A lysine closes the target sequence, at the tip of a β-strand, where it offers a binder both backbone hydrogen bonding and a long, positively charged side chain. The target is universal stress protein F from Oceanobacillus, and the binder is an 81-residue minibinder. All structures and binding effects described here are computed, and none is measured.

Target sequence: MSMNILVAYDGSDLSKKAVEEAKEQVKLAEDAIVHVVTVISNGGPTVNAALARAFMDDLAEEARPAIHEIYKDLEADGIACETEVLIDYSFRNPGSKVIEYAKEKEIDLIVLGSRGLGGVGRFLLGSVSTQIVHQSACKVLVVK

Starting binder: MLAFIIVELLRDGSWYVEVVVQPDPSKYNGDRSGKLRSSKYLKTEDEARDLYMQISAIVDEAHDADSAELAVARLEELFNQ

The binder's first strand pairs with that target strand: binder Ala3, Ile5 and Val7 make backbone hydrogen bonds with target Lys144, Val142 and Val140, respectively. The binder's first helix lies against Val133 and His134 of a target helix and reaches along to Lys144. Each variant below is compared with its parent, the best design so far, and every replacement is in the binder.

I'd call Ile6Gln a loser for predicted binding. In the parent, Ile6 on the first strand rests against target Lys139 and Leu141. With glutamine, the binder cannot be placed reliably, so there are no new contacts to examine. A polar amide is plausibly a poor substitute beside a leucine and the hydrocarbon stem of a lysine.

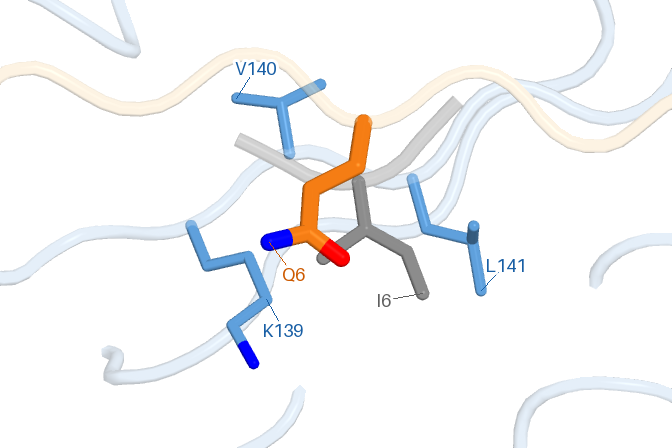
Ile6Gln, with the old side chain in gray, the new one in orange, and target Lys139, Val140 and Leu141 in blue. Here and below, any dashes link polar atoms that lie close in one sampled model; the text follows the consensus of the predictions, so the two can differ.

Set against the parent, Ala3Phe is predicted to bind worse. Binder Ala3 pairs with target Lys144 through its backbone, and the variant has no dependable bound arrangement. Phenylalanine has the same backbone groups to offer, which suggests that its bulky ring is the difficulty.

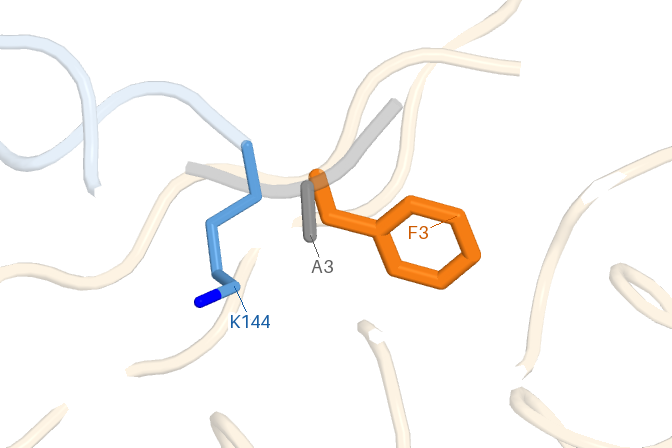
Ala3Phe beside target Lys144.

Following Leu2Met/Ser56Tyr, the target is expected to be bound less well than by the parent. Binder Leu2, on the first strand, only grazes target Lys17, Val143 and Lys144, while Ser56, on the first helix, hydrogen-bonds to that last lysine. The variant's placement is uncertain. Tyrosine may crowd the lysine, but the two replacements cannot be judged separately.

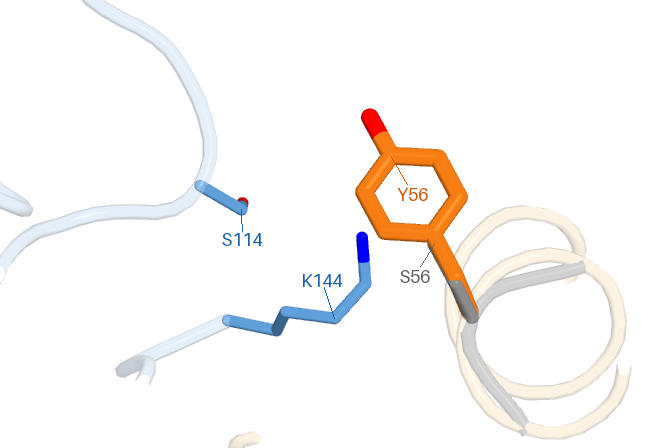
Ser56Tyr near target Ser114 and Lys144, with the variant overlaid on the parent's pose.

For Ala3Asp/Phe4Lys, the computed binding verdict is unfavorable. Next to the backbone pairing at binder position 3, Phe4 lies against target Glu21, Leu141 and Val143. We might expect the new lysine to attract Glu21, but no trustworthy complex emerges. Aspartate is generally a poor strand former and may disturb the pairing, though either replacement could be responsible.

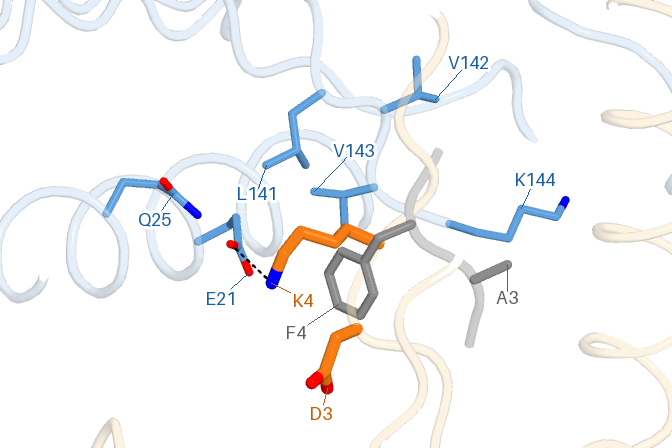
Ala3Asp/Phe4Lys with target Glu21, Gln25 and Leu141 through Lys144.

The change Asp60Val is modelled as destabilizing for binding. Asp60, on the binder's first helix, forms a salt bridge with target Lys144. Valine has no charge with which to keep that bridge, a likely reason for the result, although the variant gives no reliable pose to inspect.

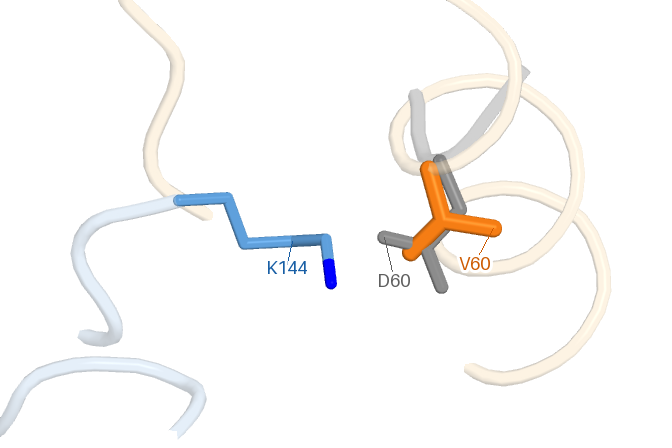
Asp60Val near target Lys144, with the variant superimposed on the parent's pose.

It seems that Met1Gly/Phe4Tyr, placed in the parent, is unfavorable to predicted binding. Binder Met1, at the chain's tip, merely brushes target Lys144. Tyrosine adds a hydroxyl to the ring that meets target Glu21, Leu141 and Val143 in the parent. How this variant docks is unresolved, so contacts do not explain the loss.

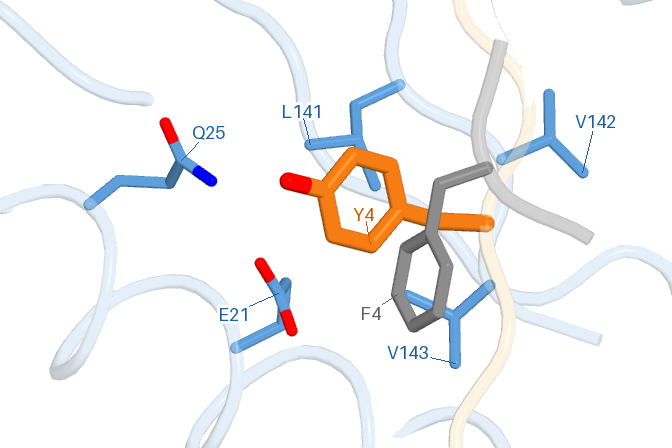
Phe4Tyr among target Glu21, Gln25, Leu141, Val142 and Val143.

I'd call Met53Gly neutral for predicted binding. Met53, on the binder's first helix, leans on target His134, whereas glycine keeps no consistent contact. The methionine's packing apparently contributes little, a reminder that touching the target does not make a residue important. The starting design remains the parent.

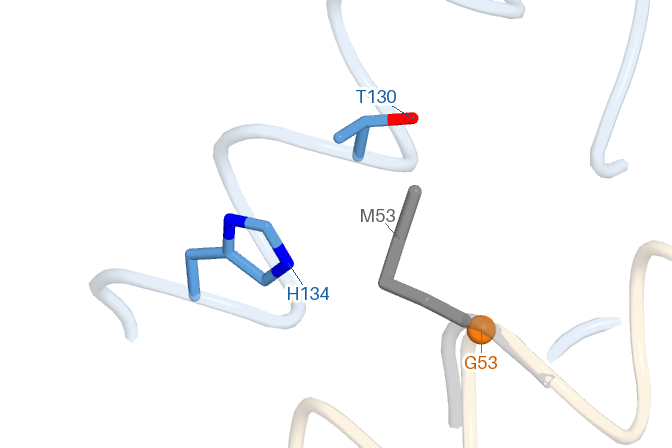
Met53Gly near target Thr130 and His134.

Set against the parent, Ser56Asp is predicted to bind better. The serine's hydrogen bond to target Lys144 gives way to packing and a salt bridge, so the lysine now meets both Asp56 and Asp60 of the binder, one helical turn apart. The added charge pairing probably accounts for the gain. Elsewhere, binder Tyr52 picks up target Val142, and binder Ile5 loses its packing against Lys144. This variant becomes the parent.

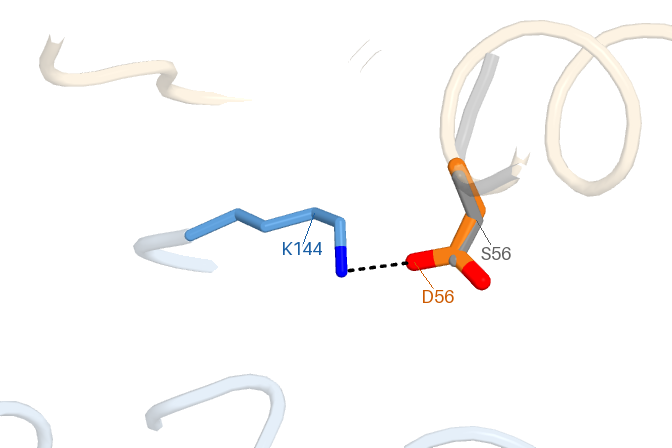
Ser56Asp beside target Lys144.

Following Phe4Asn, the target is expected to be bound about as well as by the parent. The smaller, polar asparagine still touches target Leu141 but gives up Glu21 and Val143. An aromatic ring therefore seems dispensable at this strand position. The parent keeps Phe4.

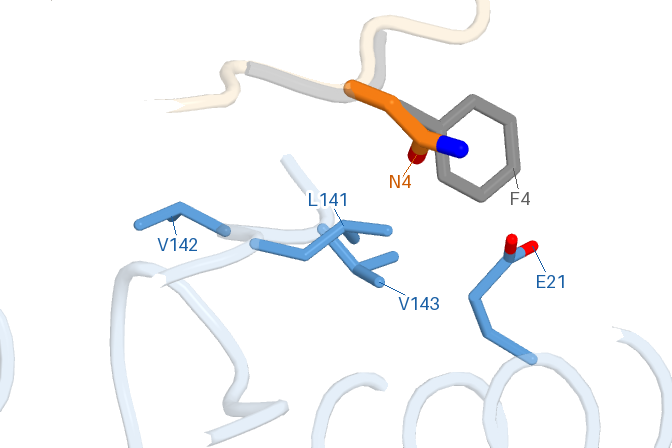
Phe4Asn with target Glu21, Leu141, Val142 and Val143.

For Leu9Pro, the computed binding verdict is strongly favorable. Binder Leu9 hardly reaches target Ala137, while proline settles against Cys138, in the loop leading into the target strand. In addition, binder Leu2 now meets target Lys17, and binder Arg49 hydrogen-bonds to the backbone of target His134. Proline often disrupts strands because it lacks an amide hydrogen, but here it lies beyond the residues that pair with the target, and its rigid ring may help seat the binder. Pro9 is carried forward.

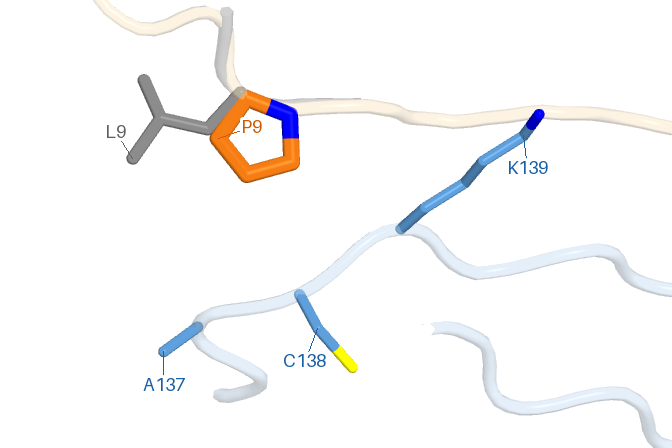
Leu9Pro next to target Ala137, Cys138 and Lys139.

The change Phe4Glu is modelled as severely destabilizing for binding. Like asparagine, glutamate keeps only the packing against target Leu141, but it also brings a negative charge close to target Glu21. Binder Leu2 loses target Lys17 as well. Since the previous parent tolerates losing the ring to asparagine, charge repulsion is the likelier cause.

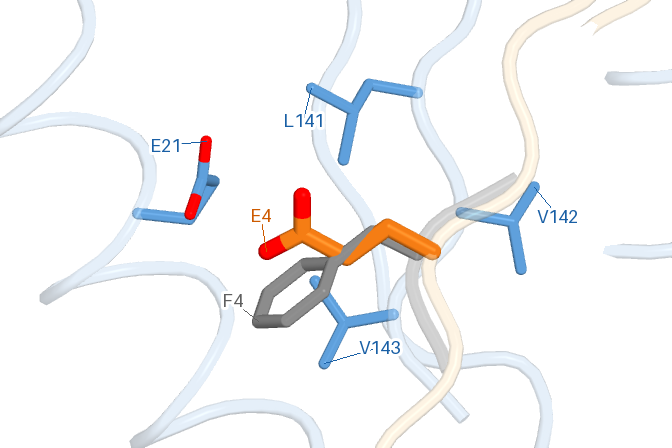
Phe4Glu with target Glu21, Leu141, Val142 and Val143.

It seems that Asp56Glu, placed in the parent, is unfavorable to predicted binding. Glutamate retains both the packing and the salt bridge with target Lys144, so the local contacts do not explain the drop. Binder Leu2 does lose target Lys17. Perhaps accommodating the extra methylene shifts the binder, in which case length matters here along with charge.

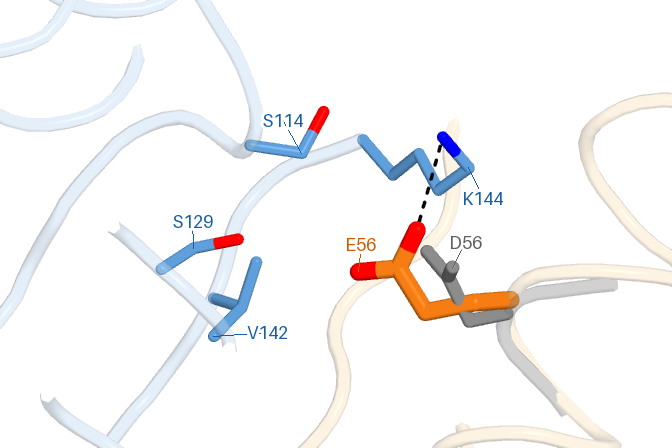
Asp56Glu among target Ser114, Ser129, Val142 and Lys144.

I'd call Asp66Glu neutral for predicted binding. This position is on the binder's second helix, and neither acid makes lasting contact with the target. Little effect is what we expect of a conservative replacement outside the interface, and the parent is unchanged.

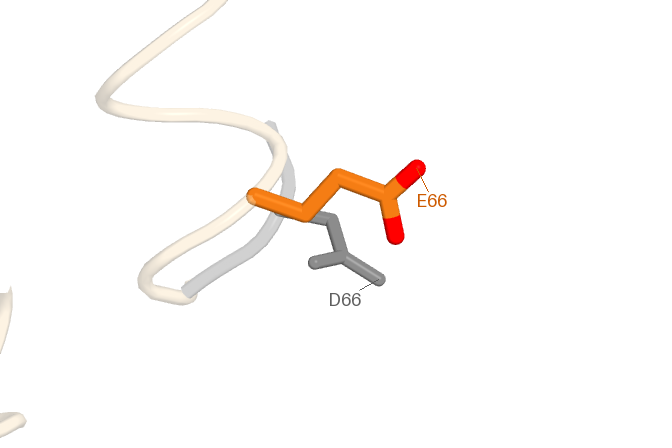
Asp66Glu, with no target residue near enough to draw.

Set against the parent, Phe4Tyr/Ile6Glu is predicted to bind worse. Binder Tyr4 still contacts target Glu21 and Val143, and binder Glu6 keeps its packing against target Lys139 while adding a salt bridge to it. Neither position now touches target Leu141. The lost hydrophobic contact may outweigh the new charge pair, although neither replacement is tested alone.

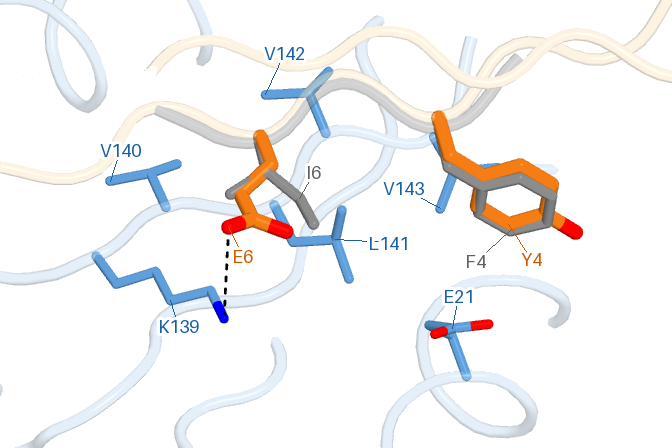
Phe4Tyr/Ile6Glu with target Glu21 and Lys139 through Val143.

Following Val59Ile, the target is expected to be bound about as well as by the parent. From the binder's first helix, either side chain rests against target Lys144. The extra carbon finds no new partner, and Val59 stays.

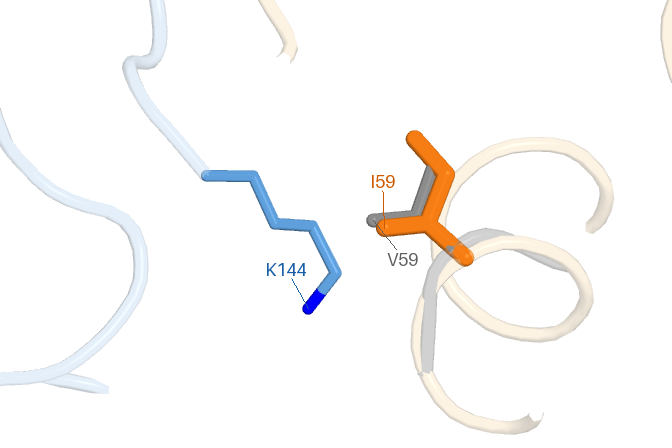
Val59Ile beside target Lys144.

For Glu8Arg, the computed binding verdict is strongly unfavorable. Glu8, on the binder's first strand, lies along target Lys139. Arginine keeps that contact but puts positive charge beside positive charge, the probable source of the penalty. Binder Phe4 also loses target Leu141, and a new salt bridge from binder Arg32 to target Glu21 does not rescue the variant.

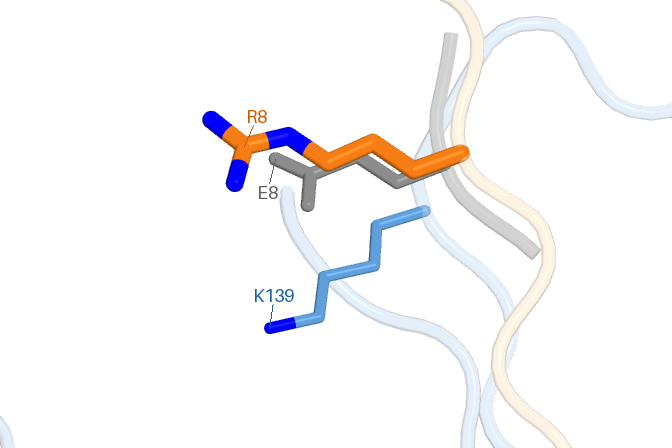
Glu8Arg beside target Lys139.

The change Glu45Lys/Arg49Tyr is modelled as stabilizing for binding. Both positions are on the binder's first helix. Where Glu45 only skims target His134, Lys45 hydrogen-bonds to the backbone of His134 and Ser136. Carbonyls exposed at the end of a helix generally welcome such a positive donor. Binder Tyr49 gives up the arginine's hydrogen bond to His134 but spreads across target Thr130, Val133 and His134. Meanwhile, binder Arg32 bridges to target Glu21, and binder Phe4 leaves target Leu141. Either replacement or both may supply the gain, and both enter the parent.

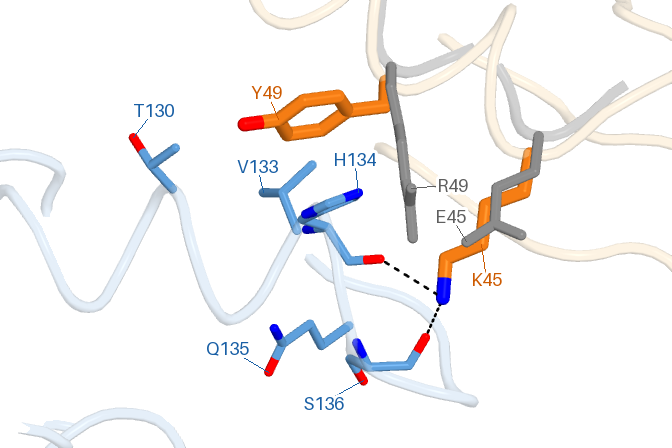
Glu45Lys/Arg49Tyr with target Thr130, Val133, His134, Gln135 and Ser136.

It seems that Gly30Thr/Tyr52Met, placed in the parent, is highly unfavorable to predicted binding. Gly30, in a binder loop, scarcely meets target Glu24, and threonine has no persistent contact. On the first helix, Met52 keeps target Val133 but trades Val142 for Leu125. The changes spread: binder Leu2 loses target Lys17, binder Arg32 loses target Glu21, and binder Lys45 loses target Ser136. Binder Phe4 regains target Leu141, while target Lys17 gains a salt bridge from binder Asp24 but also a like-charged neighbor in binder Lys27. Removing the tyrosine ring may reseat the binder, though the loop replacement could contribute. The parent stands.

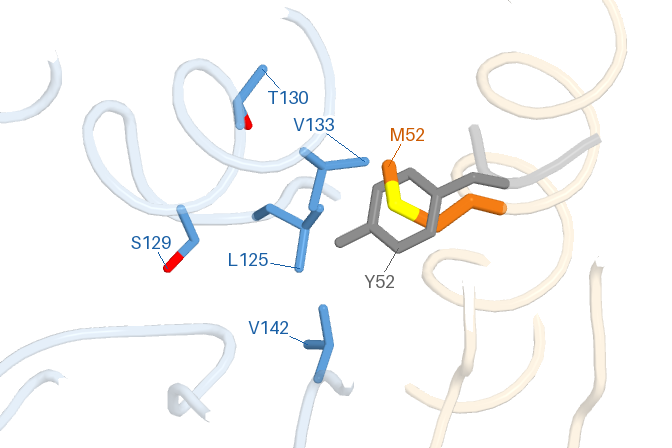
Tyr52Met among target Leu125, Ser129, Thr130, Val133 and Val142.

The best design overall carries Leu9Pro/Glu45Lys/Arg49Tyr/Ser56Asp. It is predicted to bind far better than the start, and its interface is modelled with confidence.

Final binder: MLAFIIVEPLRDGSWYVEVVVQPDPSKYNGDRSGKLRSSKYLKTKDEAYDLYMQIDAIVDEAHDADSAELAVARLEELFNQ

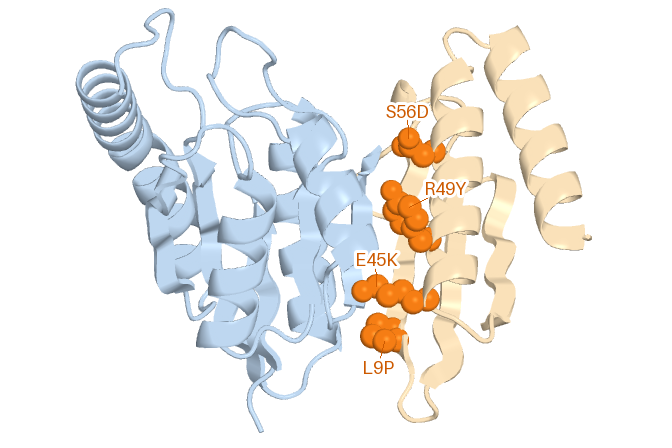
The final complex, with the target in pale blue, the binder in pale orange, and side chains that differ from the start as orange spheres.

Against this target, the predictions favor a binder strand whose positions 3, 5 and 7 pair with the backbone of target Lys144, Val142 and Val140. Along it they prefer a small residue at 3, hydrophobic isoleucine at 6 against target Lys139 and Leu141, glutamate at 8, and proline at 9 against target Cys138. On the binder helix, they favor aspartates at 56 and 60 around target Lys144, and the combination of Lys45 and Tyr49 around target His134. Binder Tyr52, over target Val133 and Val142, is worth keeping, although the evidence comes from a double replacement.

Binder positions 53, 59 and 66 tolerate the replacements tried, and position 4 accepts asparagine. The predictions argue against bulk at 3, a polar residue at 6, a longer acid at 56 and loss of the acid at 60. They argue especially against like charges: an acid at binder position 4 beside target Glu21, or a base at binder position 8 beside target Lys139.